# Fitting two helices to a glyoxalase-family protein

Let's begin with a phenylalanine. It sits in a loop of our target, a glyoxalase/fosfomycin resistance/dioxygenase domain-containing protein from Weeksellaceae, and offers a binder a flat, greasy ring to lean on.

Here is the target: MITDIIAKLPMRQKELTSDFYKKLGFTVFGNEFDHYLMLQKDDLQLHFFEFKNLVPDENYGQIYIRTTSIENLYNSFIENKVPIHSNGNLAEKPWGQKEFSILDPDNNLITFGETLN

And here is the starting minibinder, 63 residues long: SRESQIRELYIVIPAYKFMVAAKKAAKAKSGSGEERAELQEQIEELERDIAELEEELKELLAQ

Predicted structure:
Amino acid sequence: MITDIIAKLPMRQKELTSDFYKKLGFTVFGNEFDHYLMLQKDDLQLHFFEFKNLVPDENYGQIYIRTTSIENLYNSFIENKVPIHSNGNLAEKPWGQKEFSILDPDNNLITFGETLN
Amino acid sequence: SRESQIRELYIVIPAYKFMVAAKKAAKAKSGSGEERAELQEQIEELERDIAELEEELKELLAQ
Repeated sequence: MITDIIAKLPMRQKELTSDFYKKLGFTVFGNEFDHYLMLQKDDLQLHFFEFKNLVPDENYGQIYIRTTSIENLYNSFIENKVPIHSNGNLAEKPWGQKEFSILDPDNNLITFGETLN
Repeated sequence: SRESQIRELYIVIPAYKFMVAAKKAAKAKSGSGEERAELQEQIEELERDIAELEEELKELLAQ
């Protein structure tokens, strides 16, 4: 039985990534490692590996995060001054999700979605 | 805790080894002497860090 999936995304600078995701409500957990970052929010983990030579415009890293309170999450990101992706403002989509998107410091695309009922 | 430190090292050591393998592949494809030298320095740093982490793991397992 599969019990978990954890995304590992690239980062150029650990402190920039850590500072950004703390604004999203993630916390760093475990011990510190110079080239690897482990973040937690609720029961979910998100990890980052160092890639110093990453060119952000060439980064295709993407994850989709499901939530049950997307309007509250969106509002909290606005309050914490997290930039919303220019074409990723909160909106209902034809595929049955309400979504918004952000870009992290390394251009990883993070999409948050909630099922429309 | 000792158990959580061991679990973290089991995650991080393989991740560092994968990064080394990826950098070695990039170096083998590079035609730039400057880029190859930069990648070699990064590889050597990671290899030193792996050795330190493996020694830490060995010490924790021996406790």

That ring is the target's Phe33. At the start, the binder's first helix ran past it toward the target's Tyr36 and Phe49, while the second reached the target's His35.

All structures and outcomes here were computed from predicted interfaces, not measured. At each step, a script made swaps in the running best, and only improvements were kept. Swaps always refer to the binder, and the residues they touch belong to the target.

## 1. K23N, A26M, E45D

Lys23 and Ala26 had no steady contacts, and Glu45 grazed His35 and Lys52. The variant ranked better and became the running best. Met26 packed on Phe51 and Asn53, Asp45 hydrogen-bonded to His35, and Asn23 stayed clear. Either new interaction could have helped.

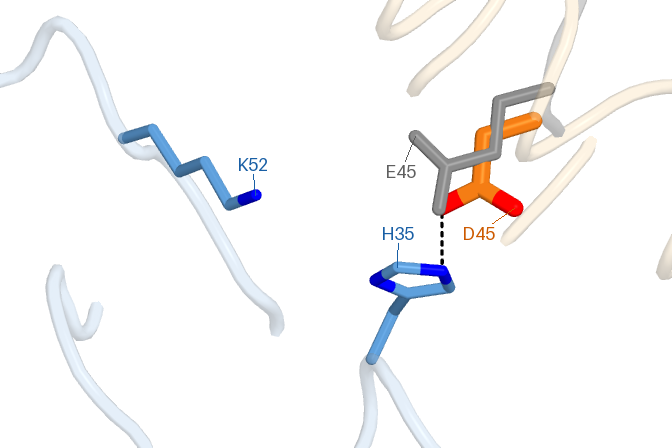
E45D beside His35 and Lys52, with the old side chain gray, the new one orange and target residues blue. Only one of the repeated predictions is pictured each time, with dashes for its possible hydrogen bonds; the description keeps to bonds found in a majority of the models.

## 2. L9F, Y16W, Q42K

Leu9 rested on Phe33. Tyr16 packed on His35 and hydrogen-bonded to the backbone of Asp34 and His35, while Gln42 touched Lys52 and bonded to Asn53. This design ranked worse, with no reliable placement. Larger rings may have crowded the loop, and tryptophan lacks tyrosine's hydroxyl.

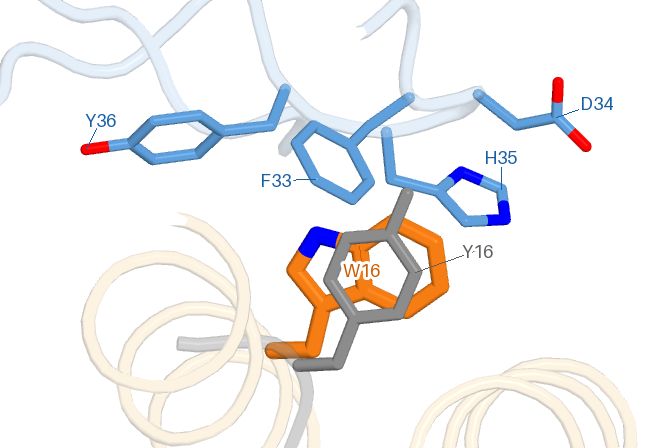
Y16W near Phe33, Asp34, His35 and Tyr36.

## 3. E8N, Q42L

Glu8 lay against Gly30, Phe33 and Met38 and hydrogen-bonded to Asn31, including its backbone. Gln42 held Lys52 and Asn53. Predicted binding was worse. Asn8 kept only Phe33 and Met38, and Leu42 lost its grip. Although the binder's Ile11 gained Met38, that probably could not repay the missing hydrogen bonds.

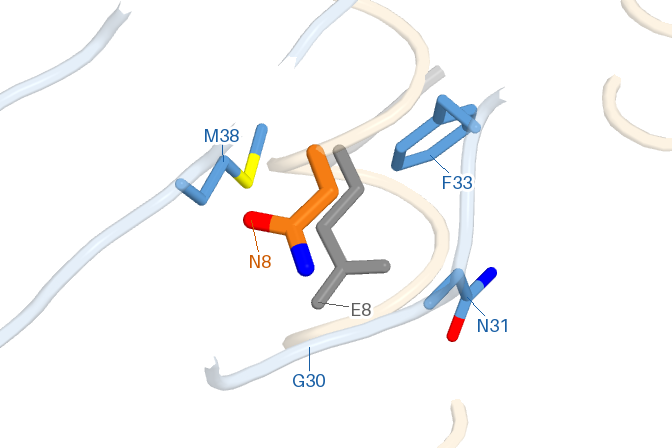
E8N among Gly30, Asn31, Phe33 and Met38.

## 4. Q5D, Y16R

Gln5 brushed Asn31, and Tyr16 engaged Asp34 and His35. The result ranked far worse and could not be placed with confidence. Flexible, charged arginine may be a poor substitute for a ring here, though Asp5 could share the blame.

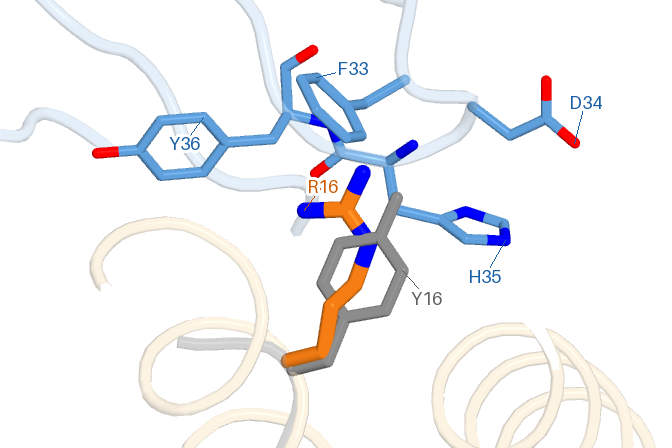
Y16R laid onto the earlier design's pose, near Asp34 and His35.

## 5. E8Q, L39E, D45G

Glu8 bonded to Asn31, Leu39 packed on Asn53, and Asp45 bonded to His35. The trio ranked worse, leaving the binding mode uncertain. Glutamine removes a charge suited to accepting hydrogen bonds, and glycine tends to loosen helices, so several causes are plausible.

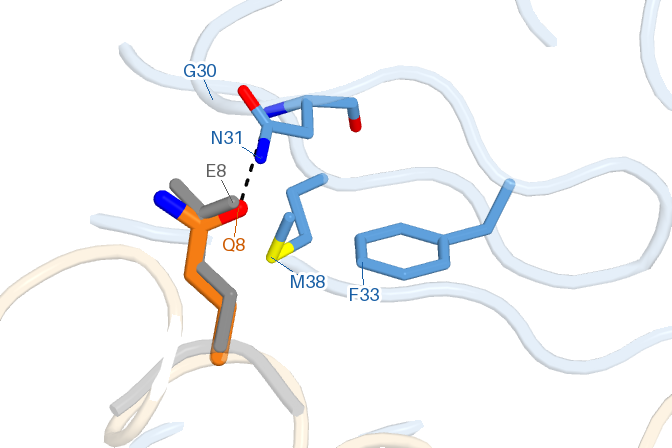
E8Q beside Gly30, Asn31, Phe33 and Met38.

## 6. E8Y, V12I, Q42M

Glu8 and Gln42 bonded to Asn31 and Asn53, respectively, and Val12 touched Phe33 and Tyr36. This combination was predicted to bind worse. Tyr8 and Ile12 preserved the packing, Met42 lay on Glu50 and Lys52, and the binder's Gln5 picked up a bond to Asn31. But the hydrogen bonds from positions 8 and 42 vanished, suggesting that packing could not replace them.

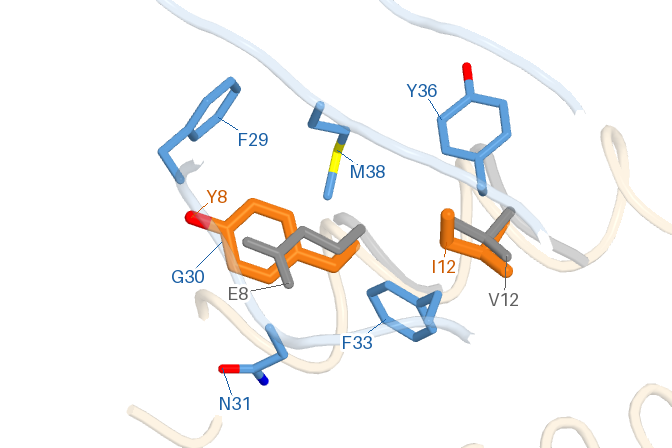
E8Y and V12I near Asn31, Phe33, Tyr36 and Met38.

## 7. E8P, Q42E, D45E

The outgoing residues bonded to Asn31, Asn53 and His35, in that order. The design ranked worse, and no convincing arrangement emerged. Proline is a natural suspect, since it disrupts helices and cannot make glutamate's side-chain bonds.

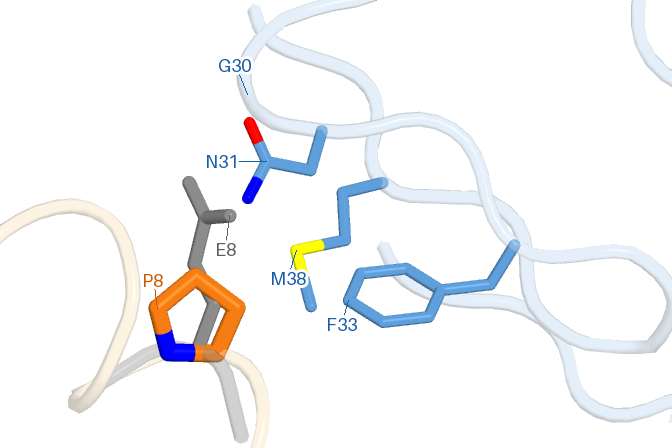
E8P next to Gly30, Asn31, Phe33 and Met38.

## 8. Y16L, D45E

Tyr16 and Asp45 both engaged His35, with Tyr16 also bonding to Asp34. The ranking was about the same, so neither swap stayed. Leu16 kept the His35 packing without the hydrogen bonds, while Glu45 formed a salt bridge with Lys52. Perhaps gain offset loss, or those bonds mattered less than the packing.

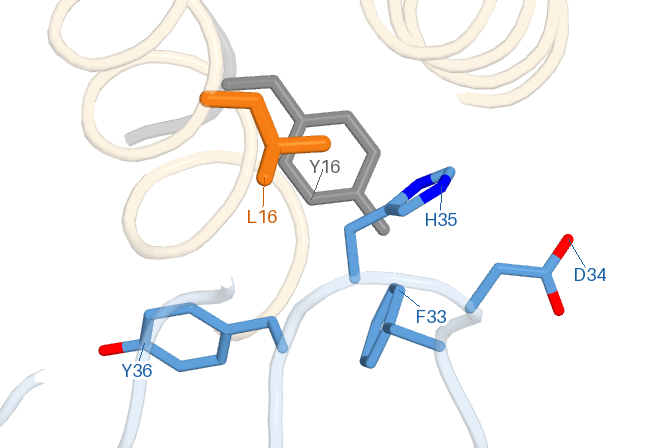
Y16L near Asp34 and His35.

## 9. A22L

Ala22, on the first helix, had no lasting contact. With leucine there, the design ranked better and became the running best. Leu22 reached Phe51, while the binder's Phe18 gained Phe49 and its Met19 gained His35. This lone swap earns the credit, probably for covering an aromatic surface beyond alanine's reach.

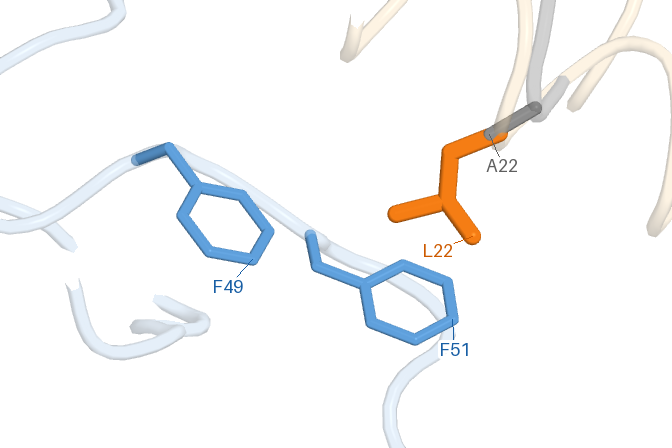
A22L beside Phe49 and Phe51.

## 10. E8Y, L39P

Glu8 bonded to Asn31, and Leu39 leaned on Asn53. Predicted binding was far worse, with no trustworthy pose. Tyrosine had lost the Asn31 bonds before, and proline may now have distorted the second helix as well.

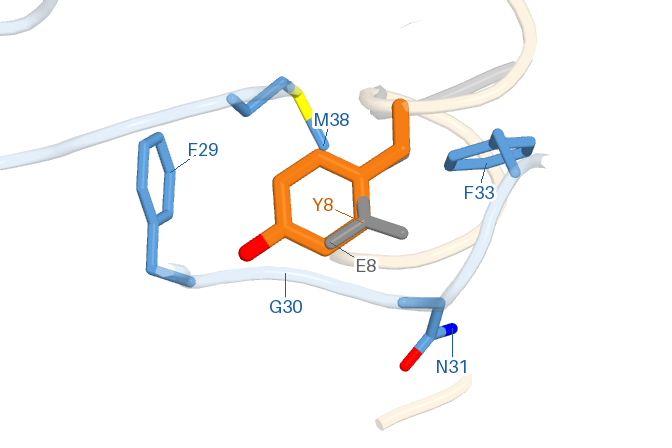
E8Y near Gly30, Asn31, Phe33 and Met38.

## 11. Q5T, E56L

Gln5 only skimmed Asn31, and Glu56 had no regular partner. The pair ranked better and was carried forward. Thr5 hydrogen-bonded to Asn31, while Leu56 stayed off the target. A short side chain presenting a hydroxyl is the visible explanation, although an indirect effect of Leu56 remains possible.

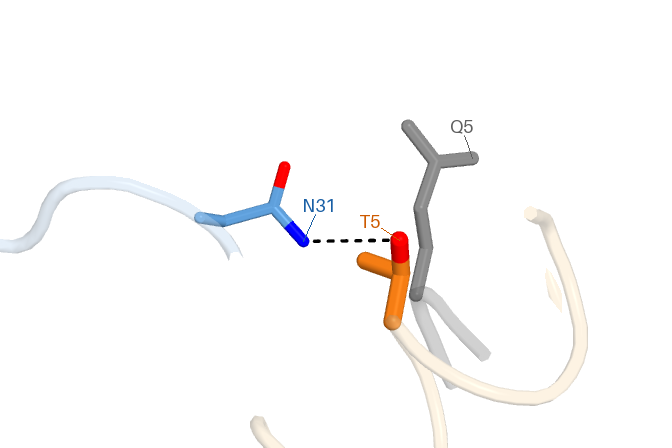
Q5T beside Asn31.

## 12. F18L, M19A

Phe18 packed on Phe49, and Met19 on His35, Phe49 and Glu50. The ranking hardly moved, and the running best stood. Both smaller residues made only glancing contact, but the binder's Leu22 gained Phe49, its Asn23 gained Phe51, and its Ile11 made a backbone hydrogen bond with the target's Lys8. Those gains may have compensated.

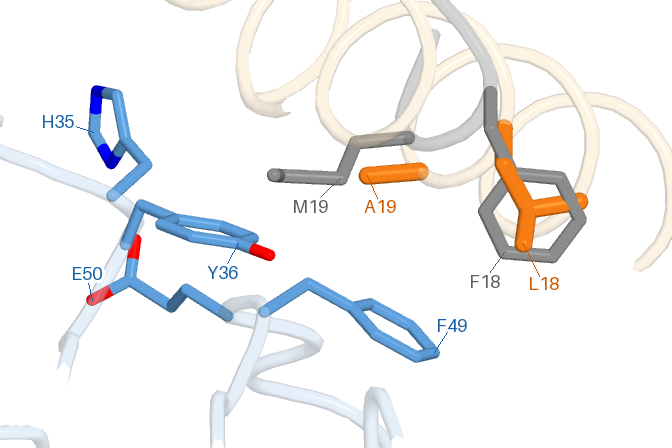
M19A and F18L near His35, Tyr36, Phe49 and Glu50.

## 13. V20A, L22R, D45E

Leu22 covered Phe51, while Val20 and, by now, Asp45 had no steady contacts. This variant ranked worse. Arg22 still touched Phe51, but the binder's Phe18 lost Phe49. Glu45 bonded to His35 while approaching the negative Asp34. Charge on a greasy patch, or repulsion between acids, could explain the decline.

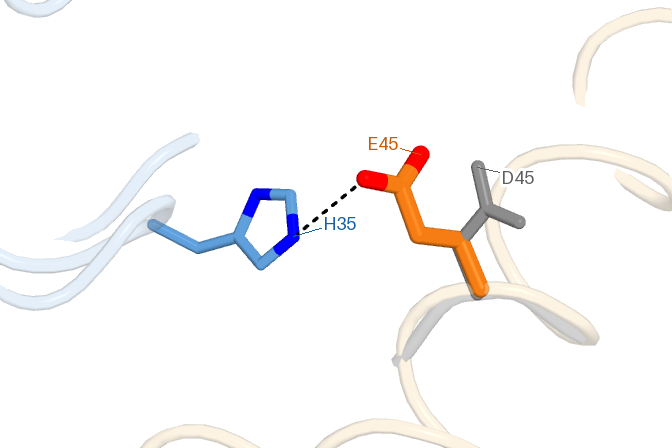
D45E beside His35.

## 14. F18Y, E35Q

Phe18 rested on Phe49, and the binder's Glu35 grazed Asn53. The design ranked about level and was not kept. Both replacements retained those contacts, so the added hydroxyl and the lost charge seemed tolerable. Gains elsewhere, including the binder's Asn23 on Phe51, brought no clear benefit.

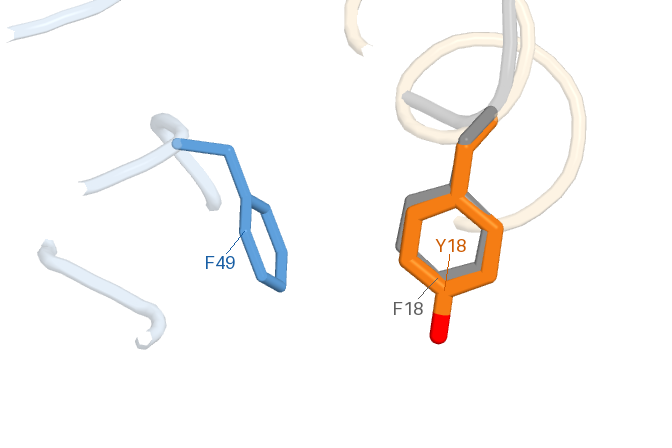
F18Y beside Phe49.

## 15. F18W, Q42K

Phe18 touched Phe49, and Gln42 held Lys52 and Asn53. Together the swaps were predicted to bind worse. Trp18 stayed on Phe49, while Lys42 turned to bond with His35 and form a salt bridge with Glu50. The binder's Leu39 also left Asn53. Letting go of that loop may have cost more than the salt bridge returned.

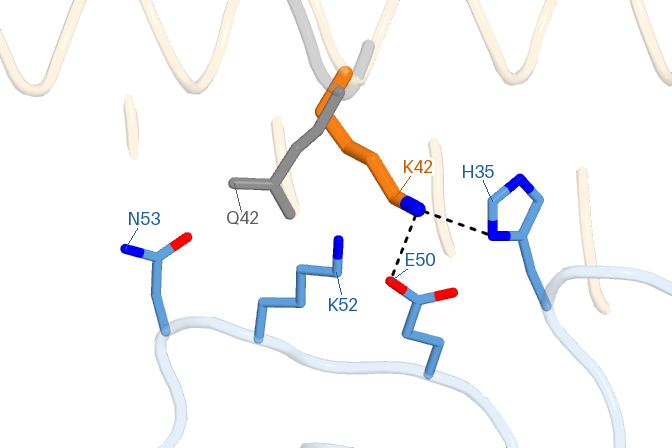
Q42K among His35, Glu50, Lys52 and Asn53.

## 16. E38A

The binder's Glu38 lay just within reach of Asn53. Trimming it left the ranking essentially unchanged, and the swap was dropped. Ala38 made no steady contact, suggesting that this fringe position contributed little.

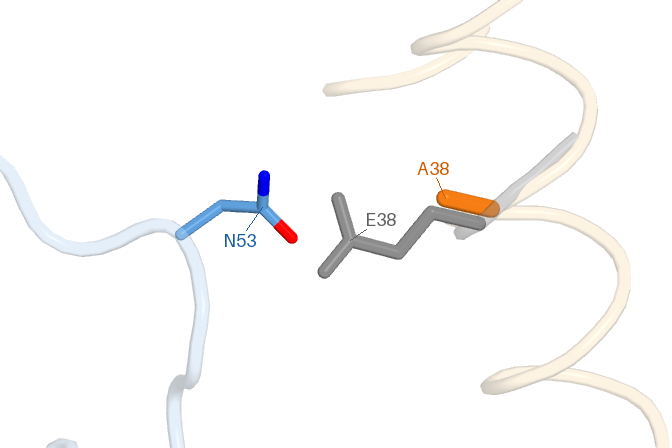
E38A near Asn53.

## 17. V12L, M19W, M26V

Val12 touched Phe33 and Tyr36, Met19 met His35, Phe49 and Glu50, and Met26 covered Phe51. The variant ranked far worse, its position on the target unresolved. Extra bulk at 12 or 19 may have held the helix away, while valine may have been too short at 26.

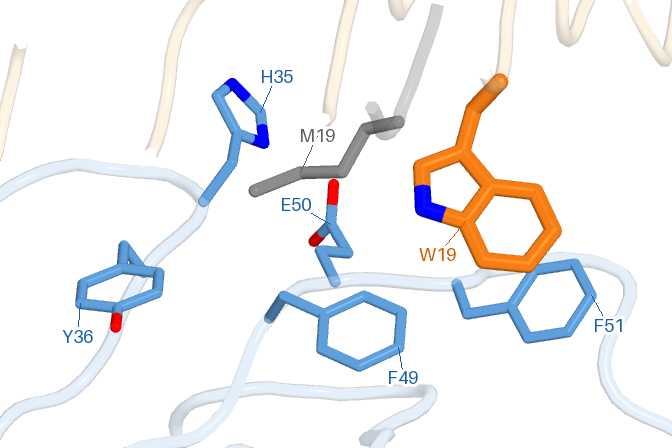
M19W among His35, Tyr36, Phe49, Glu50 and Phe51.

## 18. M19A, L53M

Met19 lay against His35, Phe49 and Glu50, and the binder's Leu53 against Phe33. This pair ranked better and became the running best. Met53 kept Phe33, and Ala19 only brushed Phe49 and Glu50. The binder's Ile11, Leu22 and Asn23 gained the same contacts as in step 12, perhaps because alanine let the helix settle closer. That earlier step was neutral, however, so M19A cannot take sole credit.

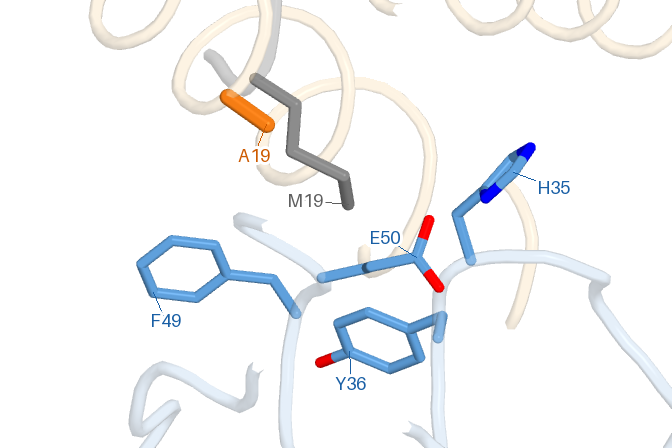
M19A near His35, Tyr36, Phe49 and Glu50.

## 19. V12P, Y16H

Val12 packed on Phe33 and Tyr36, and Tyr16 engaged Asp34 and His35. The outcome was a far worse ranking, without a dependable pose. Proline probably disturbed the first helix, and histidine may have fitted the loop poorly.

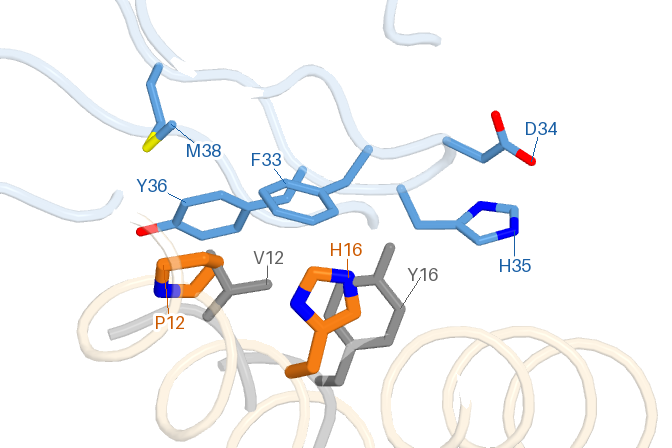
Y16H and V12P near Phe33, Asp34, His35 and Tyr36.

## What this target wants

The best design came from step 18. It carried Q5T, M19A, A22L, K23N, A26M, E45D, L53M and E56L, and ranked far better than the start, with a confidently predicted interface.

Here is its sequence: SRESTIRELYIVIPAYKFAVALNKAMKAKSGSGEERAELQEQIEDLERDIAEMEELLKELLAQ

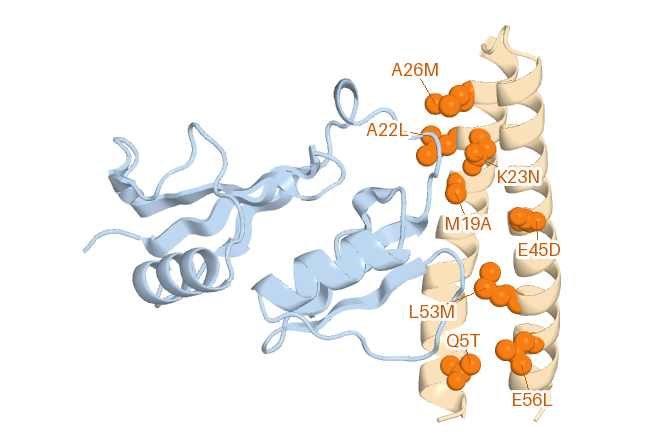
The whole final complex, with the target pale blue, the binder pale orange and changed side chains as orange spheres.

The predictions favored hydrophobic cover for the target's rings: the binder's Leu9, Val12 and Met53 on Phe33, its Ile11, Val12 and Ala15 on Tyr36, and its Phe18, Leu22 and Met26 across Phe49 and Phe51. Leucine at 22 had the cleanest evidence, while position 19 could be small.

Around that packing, they favored polar partners for the loops: the binder's Thr5 and Glu8 for Asn31, and its Gln42 for Asn53. Every design replacing Glu8 or Gln42 ranked worse, though always with other swaps present. At 16, tyrosine suited His35, and leucine was tolerated alongside D45E.

As for what to avoid, the predictions went against designs with proline in either helix, tryptophan at 16, 18 or 19, arginine at 16 or 22, or histidine at 16. Those lessons came from combined swaps, and whether any of these designs really binds remains unknown.